Interviewer: The target is a transcription repressor from a monocot plant: MEEAKPETGIEESITMSISSEDPYQDFRASMEEMVVAHELREWHSLQELLHCYLRLNERKNHKVIMLAFVDLLMQLMEMEKEV

The starting design is a 94-residue minibinder: MLELLKAIKTPKQFKAFEKVMKAAKKAKDLIESGKASDEEIEKAIDEVLKAMRKFIKLVDKKYAKNPKKRKKTYDKVYKAVKKYFKKFFKKKNN

Folding the sequences together gives this model.
Amino acid sequence: MEEAKPETGIEESITMSISSEDPYQDFRASMEEMVVAHELREWHSLQELLHCYLRLNERKNHKVIMLAFVDLLMQLMEMEKEV
Amino acid sequence: MLELLKAIKTPKQFKAFEKVMKAAKKAKDLIESGKASDEEIEKAIDEVLKAMRKFIKLVDKKYAKNPKKRKKTYDKVYKAVKKYFKKFFKKKNN
Repeated sequence: MEEAKPETGIEESITMSISSEDPYQDFRASMEEMVVAHELREWHSLQELLHCYLRLNERKNHKVIMLAFVDLLMQLMEMEKEV
Repeated sequence: MLELLKAIKTPKQFKAFEKVMKAAKKAKDLIESGKASDEEIEKAIDEVLKAMRKFIKLVDKKYAKNPKKRKKTYDKVYKAVKKYFKKFFKKKNN
């Protein structure tokens, strides 16, 4: 009898490995696409974006994911400052 | 377009926002140093997530107090990201 059920939030943890020549650019570009295509322009949406990337990727990729996310966040803040 | 900055309306919310940005910059600096262990990096990531949760509690109480809404938002974002990565991997392999 299993203790965990599939409907408890996101299913079980899924680890994805991205084989790429430039993982930073891949993560950065994908995050930018997610923000644009899915209108993730609220703080709670950005929080969930980070959560999803970390859950979908192995721990070895977490530093490049965080770097891409922080750079994205700083870019968004800069864009809003020049109003 | 201005949704992120418009969420900040009070001094308390601004202080929490500053803590988010401070944690984010600290994590970036730590990673860019090239000297941090995986454990130190994971801890810095956790600090960013903690700061964001505290800030979101102040600017979006409806979201923060509703577990079903949090799950729905997470599921929506998760499916979109997963679909994007599956599409991306298939293109590279074929």

How does it sit?

Designer: Its N-terminal loop and first helix lie against the target's Trp43 and the helix running from His62 to Lys81. Its second helix meets the target around Gln47 and Met66, and its fourth covers Met34, Cys52 and Leu56. All structures and outcomes here are computed, with predicted complexes judged at their interface, rather than measured.

Interviewer: One candidate changes methionine 21 to phenylalanine and lysine 28 to leucine. Met21 touches the target's Leu73 and Met77, while Lys28 lies against Leu67, Val70 and Met74 and forms a salt bridge with Asp71. What happens?

Designer: Predicted binding is greatly reduced, and the complex cannot be placed with confidence. The lost salt bridge or the rigid ring could be responsible. The starting design remains the parent sequence.

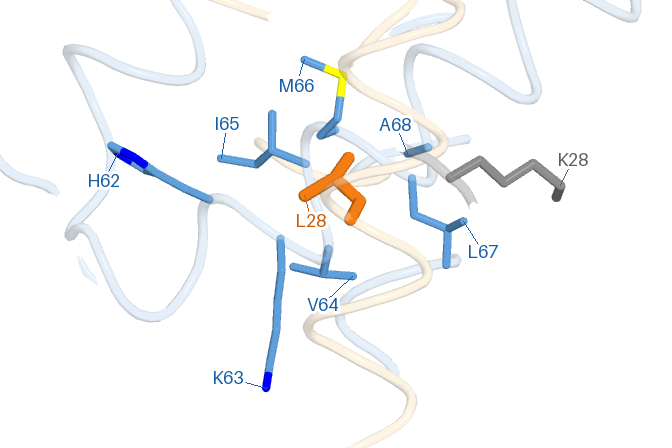
Lysine 28 to leucine, overlaid on the earlier pose near the target's Met66 and Leu67, with the old side chain gray, the new orange and the target blue. In every panel, a dashed line is a polar contact in that particular model; a bond that most other predictions lack is treated as absent in the text.

Interviewer: What about lysine 28 to phenylalanine with lysine 92 to valine? Lys92 only grazes the target's Ser20 and Asp26.

Designer: This is a far poorer predicted binder, again without a reliable pose. Both candidates remove the charge facing the target's Asp71, which suggests it matters, though neither isolates that substitution.

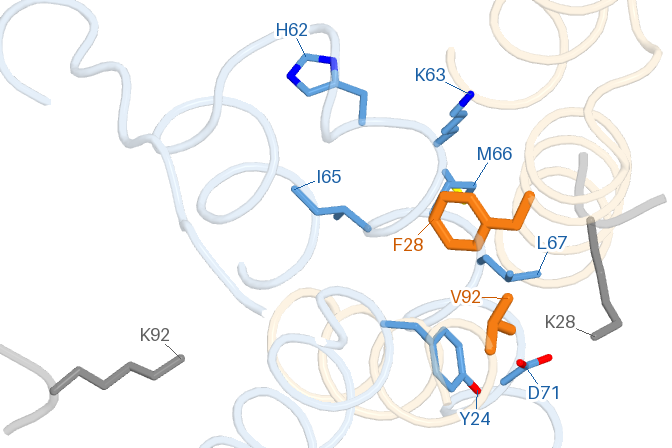
Lysine 28 to phenylalanine and lysine 92 to valine, overlaid on the earlier pose, with the target's Leu67 and Asp71.

Interviewer: And phenylalanine 88 to histidine, where the ring rests on the target's Asp26?

Designer: Predicted binding is improved, and this becomes the parent sequence. His88 makes no lasting target contact, and Phe85 loses the target's Phe27. Far away, Leu5 reaches the target's Lys81, the Lys6 backbone hydrogen-bonds to Glu80, and Ile31 adds Leu67. A greasy ring may suit an aspartate poorly, but that leaves the distant gains unexplained.

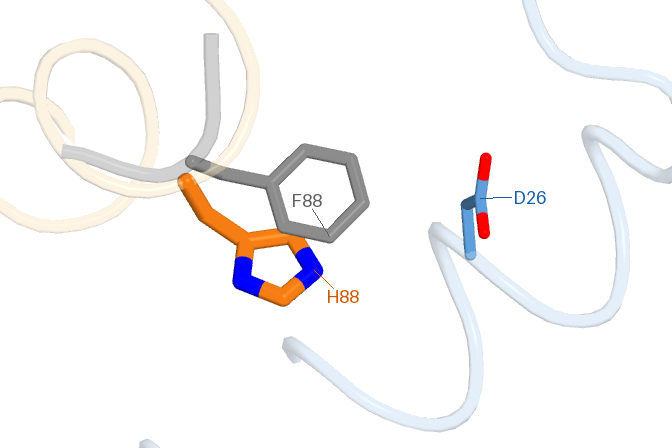
Phenylalanine 88 to histidine, with the target's Asp26.

Interviewer: Aspartate 29 to alanine alters a residue with no regular target partner. How does it fare?

Designer: Predicted binding is essentially unchanged, so the parent sequence stays. Ala29 is also out of contact, which probably explains the indifference.

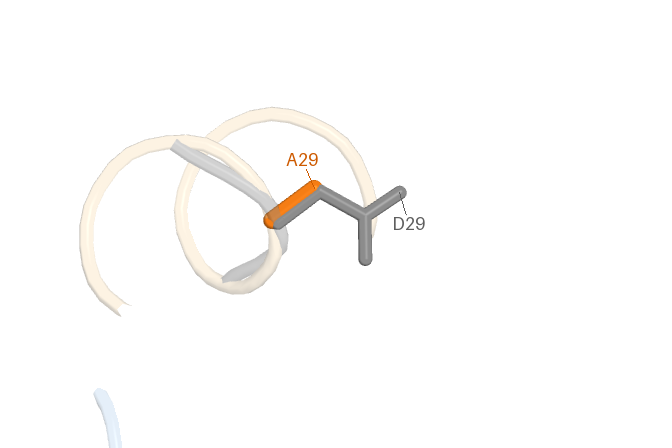
Aspartate 29 to alanine, with no target residue near enough to draw.

Interviewer: Take valine 81 to alanine with phenylalanine 85 to lysine. Val81 touches the target's Met34, Tyr53 and Leu56, and Phe85 touches Met16, Tyr53 and Leu56.

Designer: The pair is predicted to diminish binding and is dropped. Ala81 only brushes its neighbors, while Lys85 trades packing for a hydrogen bond to the backbone of the target's Leu56. That is probably a poor exchange on a hydrophobic patch.

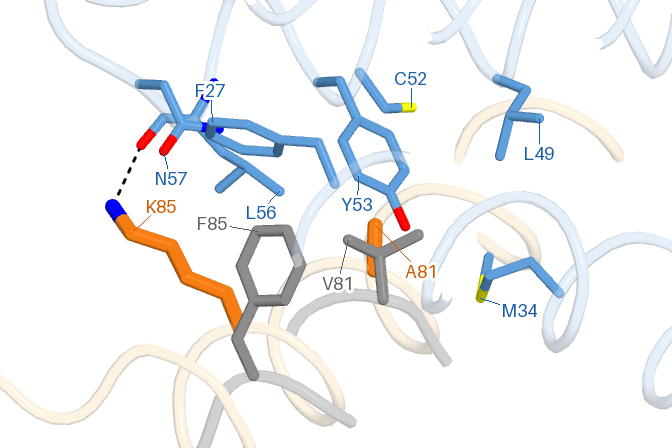
Valine 81 to alanine and phenylalanine 85 to lysine, with the target's Met34, Tyr53 and Leu56.

Interviewer: And valine 81 to alanine alone, on that same patch?

Designer: Predicted binding is about the same, and the parent sequence stands. Ala81 keeps the target's Tyr53, while the binder's Ala80 and Lys82 pick up Met34 and Leu56, perhaps compensating. This points to Lys85 as the likely problem in the pair.

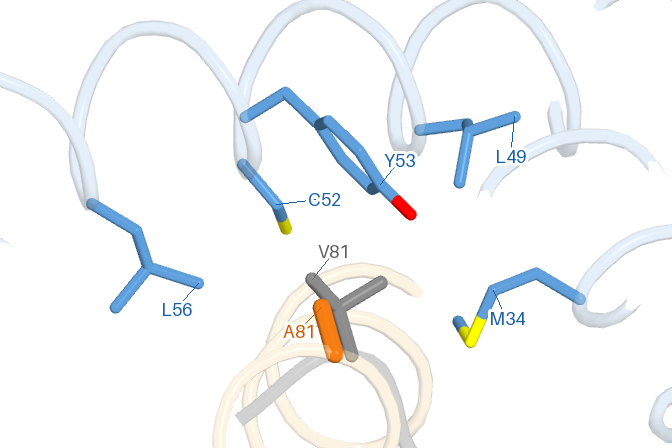
Valine 81 to alanine, with the target's Met34, Tyr53 and Leu56.

Interviewer: What does isoleucine 31 to leucine do? Ile31 nestles against the target's Lys63, Met66 and Leu67.

Designer: It is computed to be unfavorable and is not kept. Leu31 has the same partners, so local contacts don't explain it. Different branching may shift the binder, since Met21 loses the target's Met74, Leu5 loses Lys81, and Lys6 loses Glu80.

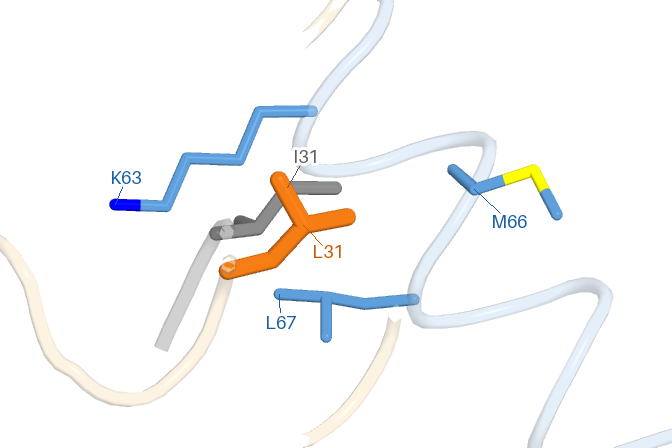
Isoleucine 31 to leucine, with the target's Lys63, Met66 and Leu67.

Interviewer: Consider leucine 5 to methionine with aspartate 60 to glutamate. Leu5 touches the target's Met77, Glu80 and Lys81. Asp60 hydrogen-bonds to the target's His44, near the like-charged Glu42.

Designer: Predicted binding is reduced, so neither is retained. Glu60 adds hydrogen bonds to the backbone of the target's Trp43 and His44 but remains near Glu42. Met5 loses the target's Lys81, and Lys6 loses Glu80. A looser loop may outweigh the new bonds, though either substitution could be responsible.

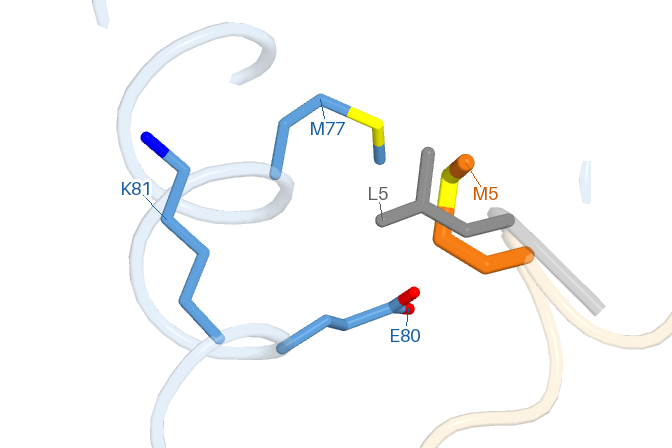
Leucine 5 to methionine, with the target's Met77, Glu80 and Lys81.

Interviewer: How about glutamate 3 to lysine with valine 77 to isoleucine? Glu3 skims the target's Arg41 and Glu80, and Val77 contacts Glu48, Leu49 and Cys52.

Designer: Together they are predicted to boost binding, and both enter the parent sequence. Lys3 forms a backbone-to-backbone hydrogen bond with the target's Arg41 and lies against Glu42. Ile77 gives up the target's Glu48 but reaches Leu40 and Ser45, and Val20 gains Trp43. Better charge matching and fuller packing are both plausible, and the credit cannot be divided.

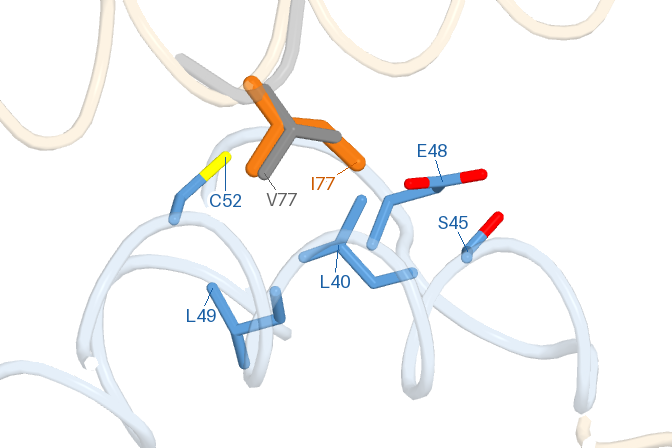
Valine 77 to isoleucine, with the target's Leu40, Ser45, Leu49 and Cys52.

Interviewer: Another candidate combines tyrosine 78 to leucine with alanine 80 to tyrosine. Tyr78 covers the target's Cys52, Arg55 and Leu56, and Ala80 meets His38.

Designer: Predicted binding holds level, and neither is adopted. Leu78 retains the target's Cys52 and Leu56 without Arg55, and Tyr80 still meets only His38. The essential packing seems to survive, though opposing effects could cancel.

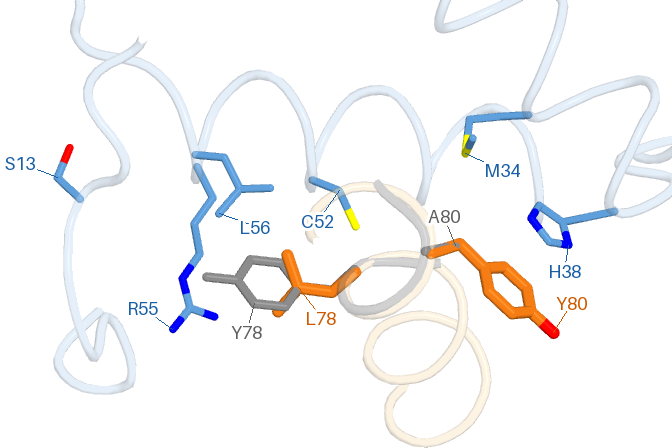
Tyrosine 78 to leucine and alanine 80 to tyrosine, with the target's His38, Cys52 and Leu56.

Interviewer: And methionine 21 to isoleucine? Met21 now lies against the target's Met74 and Met77.

Designer: It makes no real difference to predicted binding, so Met21 stays. Ile21 keeps both partners, suggesting that another aliphatic side chain of similar size serves equally well.

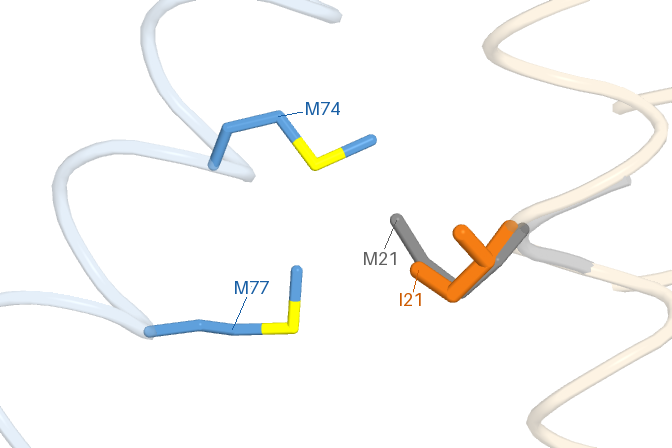
Methionine 21 to isoleucine, with the target's Met74 and Met77.

Interviewer: Phenylalanine 17 to methionine concerns a ring against the target's Trp43 and Met77. What follows?

Designer: That candidate is a poorer predicted binder and is set aside. Met17 touches the same residues, but Val20 loses the target's Trp43, and Lys3 replaces Lys6 in bonding to Glu80. A flat ring probably supports the tryptophan better than a flexible chain.

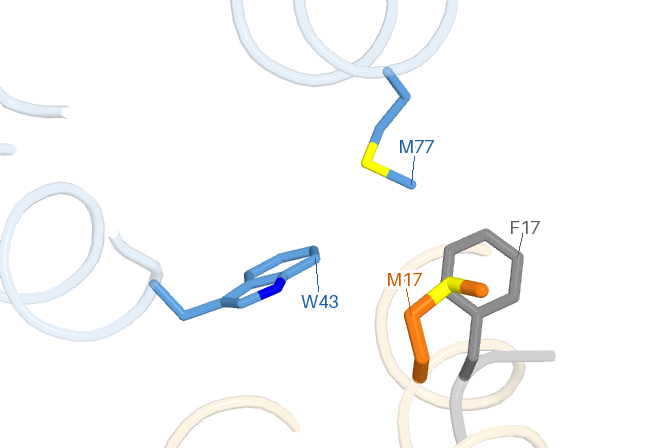
Phenylalanine 17 to methionine, with the target's Trp43 and Met77.

Interviewer: What of leucine 5 to aspartate, where Leu5 meets the target's Met77, Glu80 and Lys81?

Designer: Predicted binding is reduced, and Leu5 stays. Asp5 keeps the backbone hydrogen bond to the target's Glu80, but brings a like charge beside it and loses Met77 and Lys81. Lys3 and Lys6 also lose their backbone bonds to the target. Repulsion and lost packing likely both contribute.

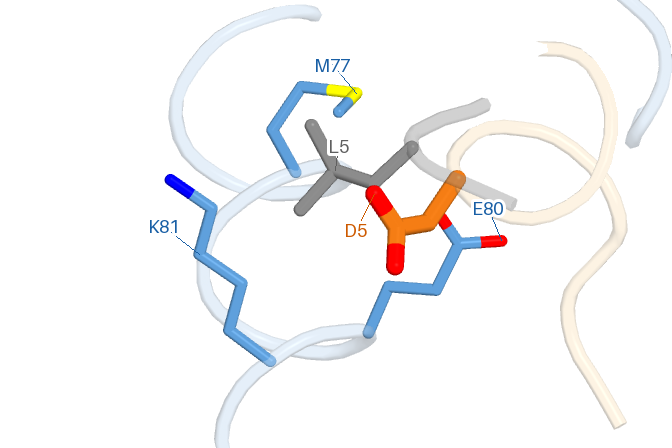
Leucine 5 to aspartate, with the target's Met77, Glu80 and Lys81.

Interviewer: And phenylalanine 85 to isoleucine? Phe85 currently spans the target's Met16, Phe27, Tyr53 and Leu56.

Designer: Predicted binding is about unchanged, leaving the parent sequence as it is. Ile85 holds only the target's Tyr53, while the binder's Phe89 picks up Phe27. Given the lysine result, hydrophobic character seems to matter more here than a ring.

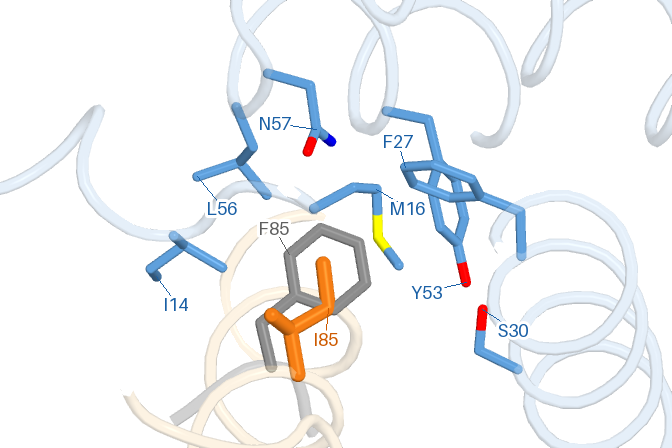
Phenylalanine 85 to isoleucine, with the target's Met16, Phe27, Tyr53 and Leu56.

Interviewer: Lysine 90 to alanine replaces a loop residue that brushes the target's Ser17. What is the result?

Designer: It is computed to be neutral and is not carried forward. Ala90 makes no consistent target contact, and there was apparently little to lose.

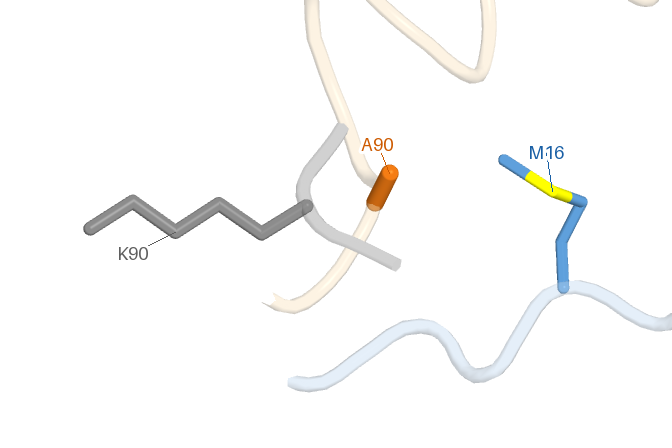
Lysine 90 to alanine, with the target's Met16.

Interviewer: What about leucine 4 to glutamate? Leu4 sits among the target's Glu42, Trp43, Leu46, Leu76 and Met77, with backbone hydrogen bonds to Trp43 and Glu80.

Designer: It is predicted to diminish binding sharply and is rejected. Glu4 merely grazes the target's Arg41, Leu5 moves onto Trp43 and Leu46, and Leu2 and Lys3 lose their hold on Arg41. The loop appears to slip rather than bury a charge in a hydrophobic pocket.

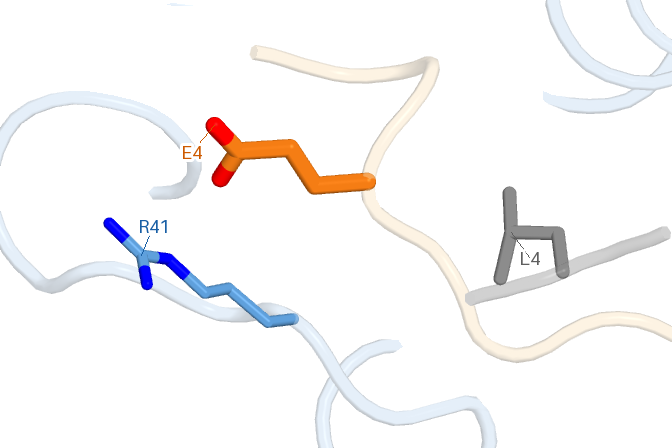
Leucine 4 to glutamate, with the old binder overlaid on the new pose, near the target's Arg41.

Interviewer: Which design comes out best overall?

Designer: The one carrying phenylalanine 88 to histidine, glutamate 3 to lysine and valine 77 to isoleucine. It is a far better predicted binder than the start, with a confidently modelled interface: MLKLLKAIKTPKQFKAFEKVMKAAKKAKDLIESGKASDEEIEKAIDEVLKAMRKFIKLVDKKYAKNPKKRKKTYDKIYKAVKKYFKKHFKKKNN

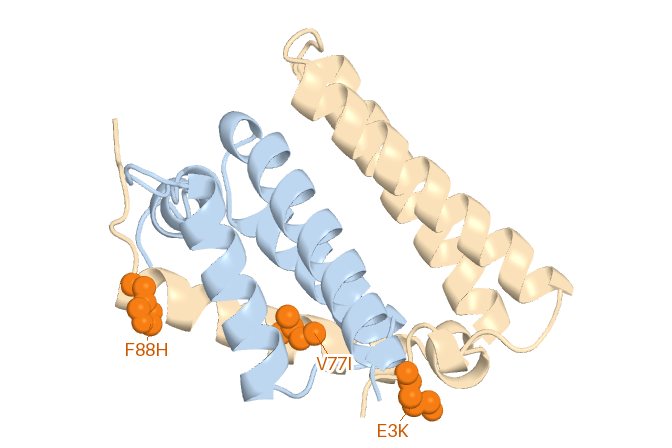
The whole final complex, with the target pale blue, the binder pale orange and side chains that differ from the start as orange spheres.

Interviewer: So what does this target want from a binder?

Designer: The predictions favor an N-terminal loop anchored by Leu4 and Leu5, with backbone hydrogen bonds to the target's Arg41, Trp43 and Glu80. They favor an aromatic ring at binder position 17 against the target's Trp43, and isoleucine over leucine at 31. Lys28 seems worth keeping opposite the target's Asp71, and Lys3 and Ile77 are supported as a pair. Binder position 88 does better with histidine than phenylalanine, while 21, 81 and 85 tolerate the smaller or similar aliphatic replacements tried singly. Above all, the predictions disfavor acidic residues at 4 and 5, and probably a charge at 85, where the target offers hydrophobic surface.